A tryptophan sits in a loop of Immunity protein 10 from Micromonosporaceae, offering a binder its broad aromatic ring. The same site includes a tyrosine, several acidic side chains and stretches of loop backbone.

The target's sequence is MNTPRLHADAIDVWETDDDLTLTLNTGGVTLMHIRARYDGWIDEVINSAGVAGPGPSSWTLIGRELSLELGAKSAAVLGLPQDCLVRLDVDDEAISRVRAALLEILHSACYLVDTPEGRLRS

The starting minibinder, 83 residues long, is GILEELQEELRIVKRYMRATKKFFKILEYLIIQVKENGGVPNPKETIKLLEEAIVETEKVFAVLVAKHSIVKELIRLVKEALQ

The two are predicted to dock like this:
Amino acid sequence: MNTPRLHADAIDVWETDDDLTLTLNTGGVTLMHIRARYDGWIDEVINSAGVAGPGPSSWTLIGRELSLELGAKSAAVLGLPQDCLVRLDVDDEAISRVRAALLEILHSACYLVDTPEGRLRS
Amino acid sequence: GILEELQEELRIVKRYMRATKKFFKILEYLIIQVKENGGVPNPKETIKLLEEAIVETEKVFAVLVAKHSIVKELIRLVKEALQ
Repeated sequence: MNTPRLHADAIDVWETDDDLTLTLNTGGVTLMHIRARYDGWIDEVINSAGVAGPGPSSWTLIGRELSLELGAKSAAVLGLPQDCLVRLDVDDEAISRVRAALLEILHSACYLVDTPEGRLRS
Repeated sequence: GILEELQEELRIVKRYMRATKKFFKILEYLIIQVKENGGVPNPKETIKLLEEAIVETEKVFAVLVAKHSIVKELIRLVKEALQ
């Protein structure tokens, strides 16, 4: 079974009175949103059609490669692979913004690769 | 003015809600570390204290949720009054 790699060429971080959202775009259209409400513990992935599913059970961000491990039900609802891979074709500042946003949005464990330089993030 | 004060309160509440969620994640992480690695004199008692801290943190968060809702509604009402 192929695990297709998705691509994003732009990102936005949106803060409203109610939620914090990371939006990943490709070619000027939305690839997905990753969102959490301030008043709750539930995070979501929203696909390009606006359909929401539960957020990932785990995730990593290593360099420019975002990996989301979705539950089978979430993946089916969203029409995405359970091992969802997204290449982030954006600059270093945007990667830093994505990392910060995901640490705020996602309640699941983040697996950052430990390095001798001590870049591990929780 | 009153609108500006309410907007500042909303910013502060949102900041506290984020900090509380981060603290919650730290407590969960520590429970996992104690369960997997020990490293404390009394692991079962330590886990119990961490679980109790989670319960208290949830109570704090519930208060922040209520304040968040109230402040948002007050802002809406003040904006309507200023139209």

Every structure and binding effect described here comes from a computer prediction, not an experiment. The binder meets the target with two helices. Each mutant is made from, and ranked against, the best design so far, called the reference. Edited residues always belong to the binder.

## F24L and K72A

On the binder's first helix, F24 rests against the target's tryptophan, W41. On the second, K72 touches target D17 and forms a salt bridge with D18. What verdict describes the predicted effect of F24L with K72A on binding?

Decline, and a large one. The mutant cannot be placed reliably on the target. Losing an aromatic contact and a charge pair together may be too much, though their shares cannot be separated.

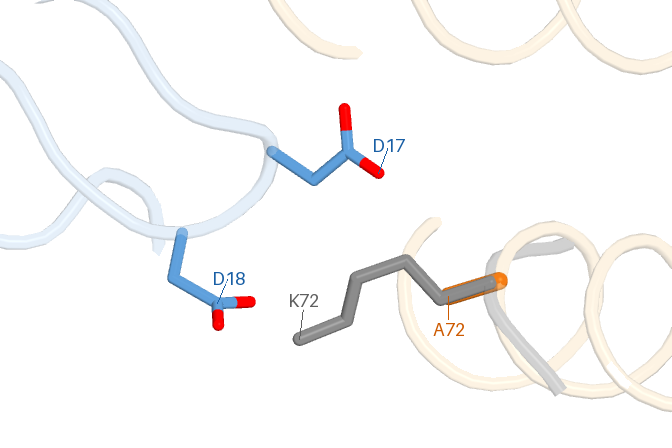
K72A near target D17 and D18, laid onto the earlier pose, with the old side chain gray, the new one orange and target residues blue. Each close-up shows one of several predicted models, with close polar atoms joined by dashes; only those that persist from model to model count as bonds in the text.

## F24K and S69K

F24 leans on target W41, while S69, on the second helix, has no lasting contact. Is it true that the mutant with F24K and S69K binds about as well as the reference?

No, it is predicted to bind better, and it becomes the reference. K24 still meets target W41, binder E58 joins it there, and binder F61 gains target G40. K69 finds no steady partner. Lysine's flexible chain may let its neighbours settle around the ring, but neither edit is tested alone.

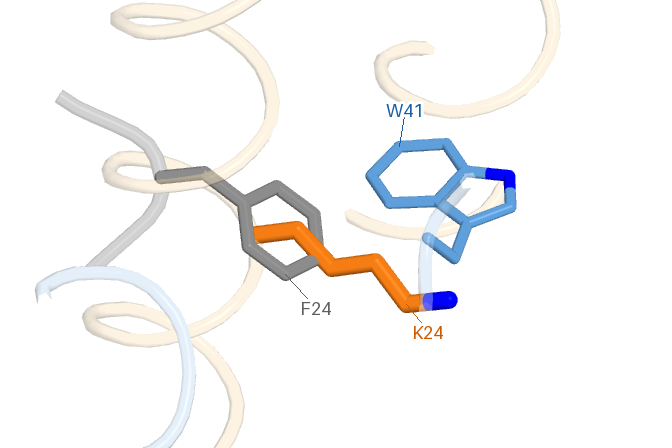
F24K beside target W41.

## R18N and K25F

On the first helix, R18 now lies against target Y38 and pairs with E104, while K25 touches target S108. Would you regret ordering R18N with K25F?

No, predicted binding improves, and both edits are kept. N18 stays against target Y38 and hydrogen-bonds to E104. F25 spreads across target S108, A109 and C110, although binder F61 leaves target G40. Either the compact amide or the wider coverage of the loop could explain the gain.

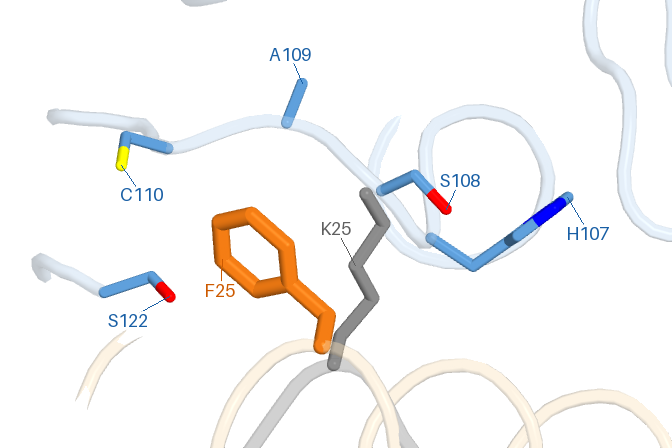
K25F with target H107, S108, A109 and C110.

## F25Y and F61I

F25 covers target S108 through C110, and F61, on the second helix, presses against target D39 and W41. Do you think F25Y with F61I holds the target more firmly?

No, far less firmly in the prediction, which yields no dependable complex. Branched isoleucine may be a poor substitute for a flat ring, and tyrosine's hydroxyl could also be hard to accommodate.

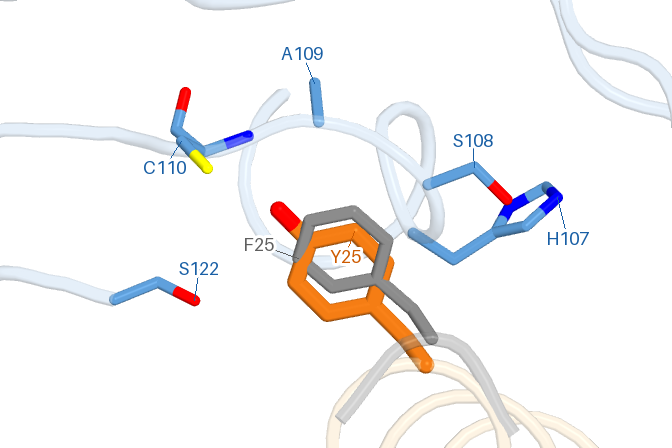
F25Y laid onto the earlier pose, near target H107 through C110.

## K14Y and F61Y

K14, on the first helix, forms a salt bridge with target E15, hydrogen-bonds to the T16 backbone and touches Y38. F61 meets target D39 and W41. Will the target be bound less tightly after K14Y and F61Y?

Yes, predicted binding is far weaker, and no clear arrangement emerges. Tyrosine cannot supply lysine's charge at 14, and at 61 it may bring a hydroxyl where there is little room.

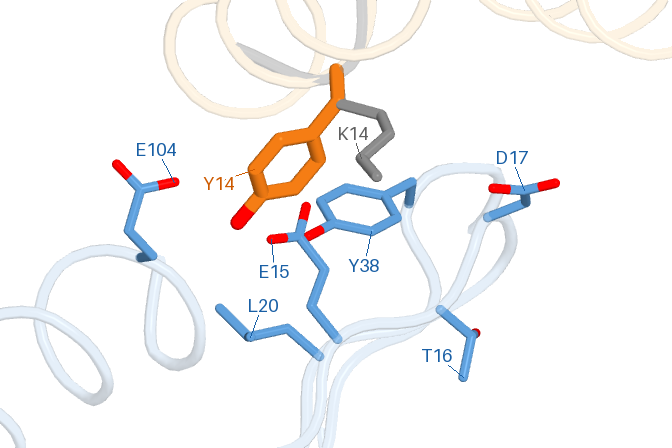
K14Y laid onto the earlier pose, near target E15, T16, D17 and Y38.

## N18R and E58I

N18 touches target Y38 and hydrogen-bonds to E104. E58, on the second helix, flanks target W41. What do N18R and E58I do to modelled binding?

Weaken it. R18 gains a hydrogen bond to target Y38 and a salt bridge with E104, but I58 only grazes target W41, and binder K14 loses its bond to the target's T16 backbone. The new polar contacts apparently fail to cover these losses.

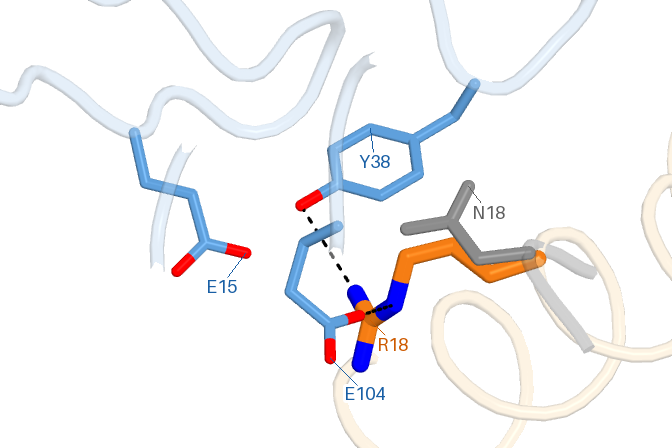
N18R among target E15, Y38 and E104.

## K24L and P41E

K24 lies against target W41, while the binder's own P41 sits in a loop without a steady target contact. Is it true that K24L with P41E leaves binding about equal?

No, computed binding is far worse, with no trustworthy placement. Leucine at 24 has again accompanied a collapse, so its shape is suspect, although removing proline could also unsettle the binder's loop.

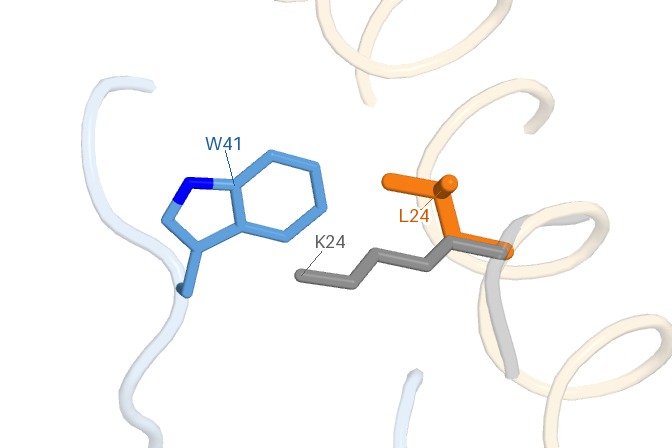
K24L laid onto the earlier pose, beside target W41.

## N18M

N18 offers a hydrogen bond to target E104 and sits against Y38. Is N18M an order you would regret?

No, it improves predicted binding and gives the new reference. M18 gives up the hydrogen bond and nestles against target A36 and Y38. Binder F25 gains target H107, while binder K21 loses its bond to the target's Y38 backbone. This single edit suggests that nonpolar contact is worth more here than asparagine's hydrogen bond.

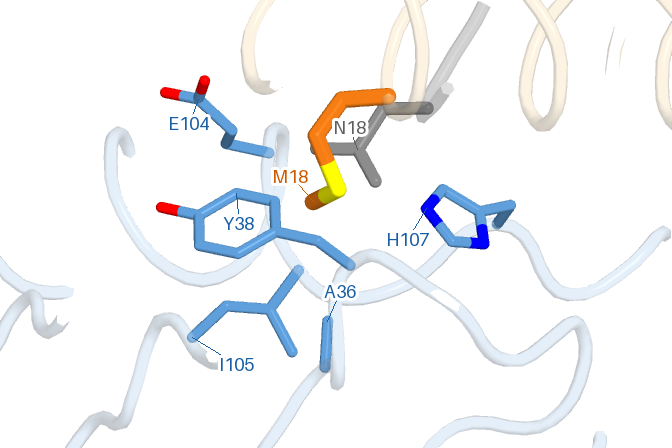
N18M among target A36, Y38, E104, I105 and H107.

## F25K and H68R

F25 now covers target H107, S108 and A109. H68, on the second helix, hydrogen-bonds to the backbone of target D17. Would you expect a firmer hold from F25K with H68R?

The modelled hold is far weaker, and the binder's position is uncertain. Arginine may be too long to reproduce histidine's backbone bond, but the pair cannot establish that.

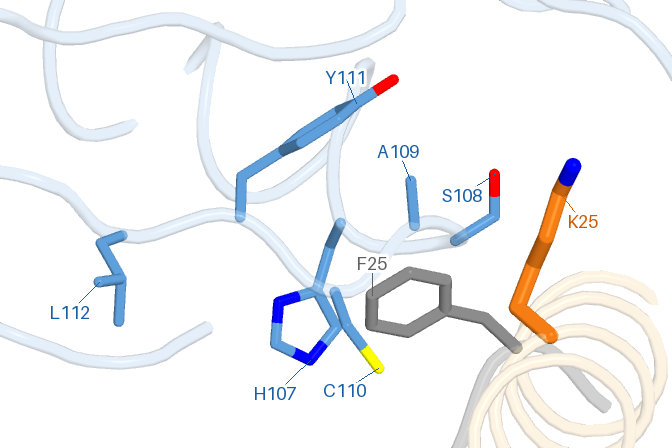
F25K beside target H107 through L112.

## K14N and V65M

K14 engages target E15, T16, D17 and Y38, and V65, on the second helix, touches target D39. Will K14N with V65M loosen binding?

Yes, greatly, in the prediction. The binder shifts. N14 keeps target Y38 and bonds to the D17 backbone, while binder R15 takes over the salt bridge to target E15. M65 has no steady contact, binder M17 leaves target Y38 and D39, and binder K21 loses the target's R37 backbone. The shift seems to cost more than the replacement bridge returns.

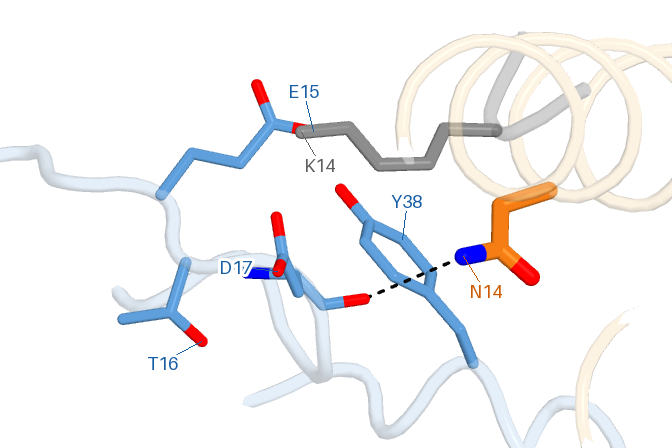
K14N with target E15, T16, D17 and Y38.

## K24I and E58L

K24 and E58 both border target W41. Which verdict sums up predicted binding after K24I and E58L?

Decline, a steep one, leaving no credible complex. Hydrophobicity alone is apparently insufficient near this tryptophan. Branched chains may fit poorly, or the two opposite charges may have helped position the helices.

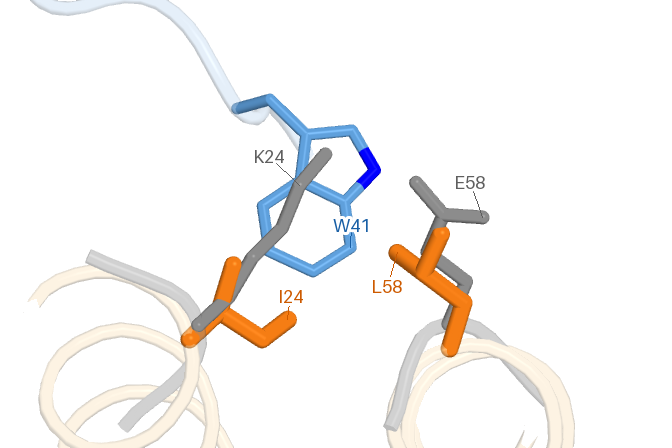
K24I and E58L laid onto the earlier pose, around target W41.

## K21R and E58F

K21, on the first helix, hydrogen-bonds to the backbone of target R37 and G40 and touches Y38, W41 and H107. E58 adjoins target W41. Is it fair to say that K21R with E58F matches the reference?

No, it is predicted to bind far worse. Yet R21 keeps both backbone bonds and adds a salt bridge to target D43, and F58 still meets target W41. Position 21 does lose target Y38 and H107, but the contacts do not fully explain so large a drop.

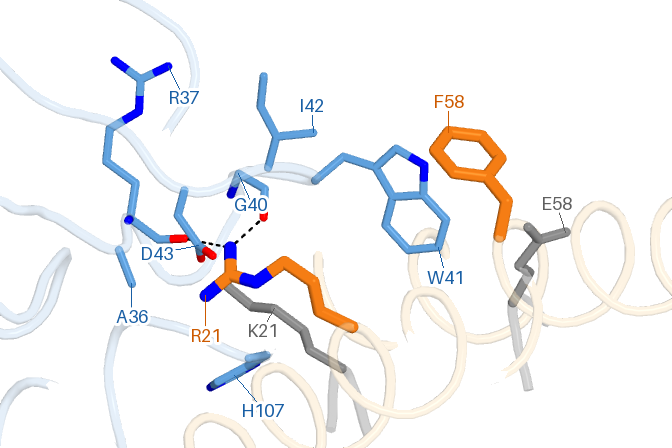
K21R and E58F with target R37, G40, W41, D43 and H107.

## F25K and L49I

F25 spans target H107 through A109, while L49, on the second helix, has no regular target partner. Would ordering F25K with L49I bring regret?

Not really, as expected binding is about the same, and the reference stays. K25 still reaches target H107 and S108, and I49 makes no lasting contact. Lysine's carbon chain may stand in for the ring, which points toward H68R as the trouble in the earlier pairing.

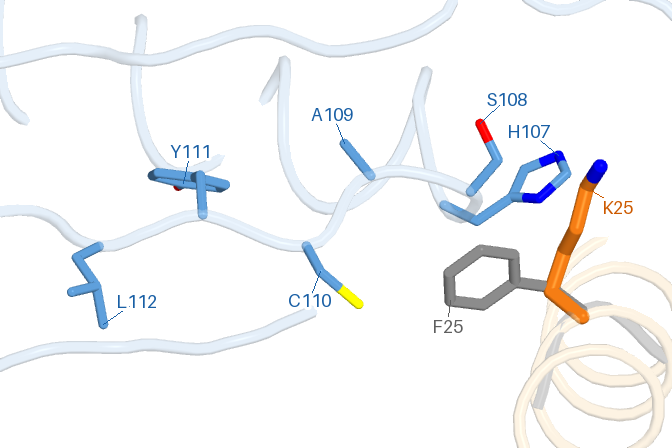
F25K alongside target H107 through L112.

## K14V and T20L

K14 pairs with target E15, bonds to the T16 backbone and touches D17 and Y38. T20, on the same helix, just brushes target W41. Might K14V with T20L grip more firmly?

No, the computed grip is weaker. V14 retains only target Y38, L20 still scarcely reaches target W41, and binder M18 loses target A36. The likely cost is lysine's charged tip, which valine cannot imitate.

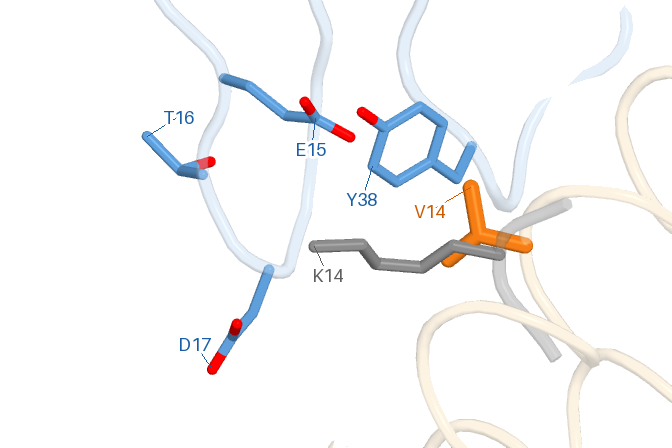
K14V with target E15, T16, D17 and Y38.

## K24M

K24 rests on target W41. Will the target be held less tightly after K24M?

No, about equally tightly in the prediction, so the reference keeps lysine. M24 meets the same ring. The charge therefore seems dispensable, and a long, unbranched chain is probably what counts.

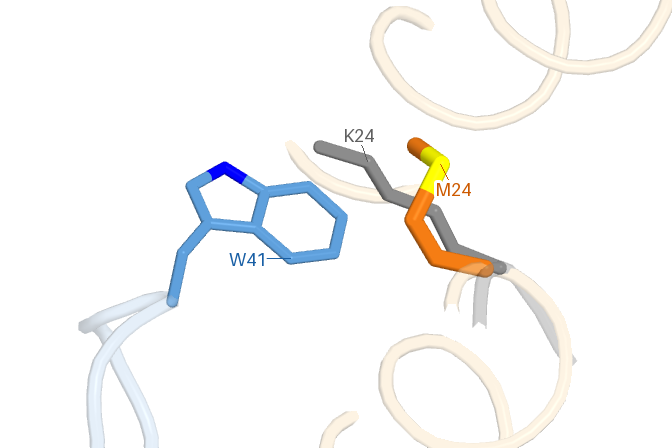
K24M beside target W41.

## K24E and E58W

K24 and E58 each contact target W41. What word would you choose for the modelled effect of K24E with E58W?

Decline, by a wide margin, with no reliable fit. Glutamate brings a shorter chain and a negative charge to an acidic site, and tryptophan may crowd the target's ring. Either could be responsible.

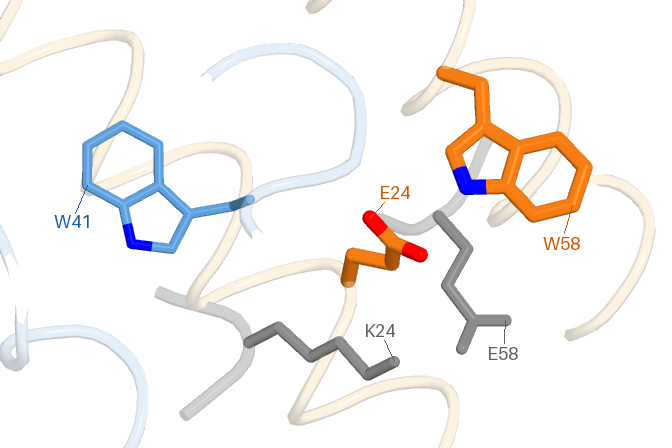
K24E and E58W laid onto the earlier pose, around target W41.

## K22H and F25K

K22, on the first helix, skims target L103, and F25 covers target H107 through A109. Is it true that the mutant with K22H and F25K binds much like the reference?

Yes, the predictions are about equal, and neither edit is kept. H22 bonds to the backbone of target E104 and touches H107, and binder Y29 gains target Y111. However, K25 keeps only target S108, and binder K21 loses target H107. Gains and losses plausibly cancel.

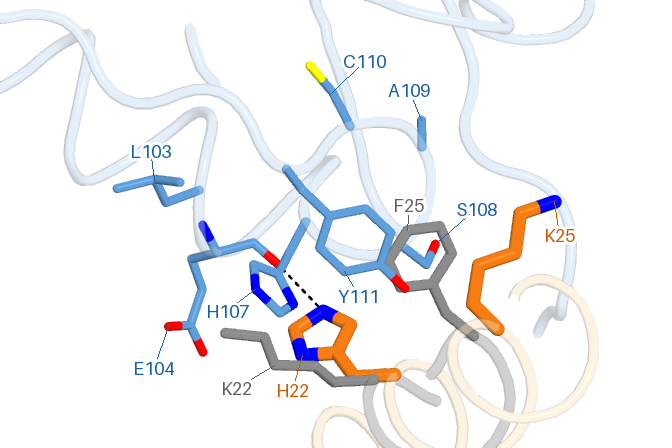
F25K and K22H with target L103, E104, H107, S108 and Y111.

## F61I

F61 lies against target D39 and W41. Would you be sorry to have ordered F61I alone?

Probably, since predicted binding is far worse and no convincing complex forms. The broad ring appears necessary against this loop. This edit could also account for the earlier result with F25Y, leaving tyrosine at 25 unjudged.

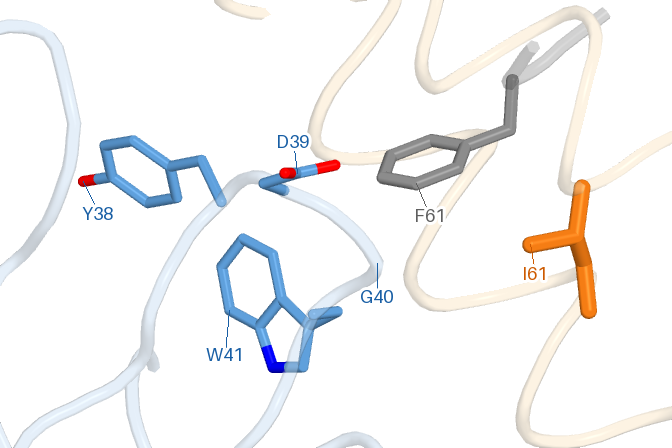
F61I laid onto the earlier pose, near target Y38, D39, G40 and W41.

## What the target wants

The best design overall is the N18M mutant, which differs from the start by R18M, F24K, K25F and S69K. It is predicted to bind far better than the start, with a confidently modelled interface.

Its sequence is GILEELQEELRIVKRYMMATKKFKFILEYLIIQVKENGGVPNPKETIKLLEEAIVETEKVFAVLVAKHKIVKELIRLVKEALQ

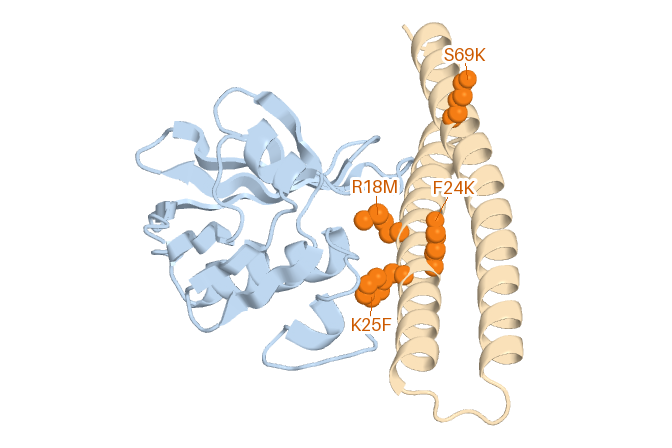
The final complex, with the target pale blue, the binder pale orange and side chains that differ from the start as orange spheres.

The predictions favor a binder that surrounds target W41 with phenylalanine at 61, a long unbranched chain such as lysine or methionine at 24, and glutamate at 58. They also favor methionine at 18, against target A36 and Y38. Binder M17 and V65 add nonpolar contact with the same target loop, while position 25 appears to accept phenylalanine or lysine.

Among polar contacts, the favored design uses lysine at 14 for target E15 and the T16 backbone, lysine at 21 for the backbone of target R37 and G40, histidine at 68 for the backbone of target D17, and lysine at 72 for target D18. These positions, like 58, are only edited in pairs, so their individual importance is less certain.

The predictions argue most directly against isoleucine at 61. More tentatively, they discourage branched or acidic chains at 24, hydrophobic replacements at 58, removing the charge at 14 or 72, and arginine at 21 or 68.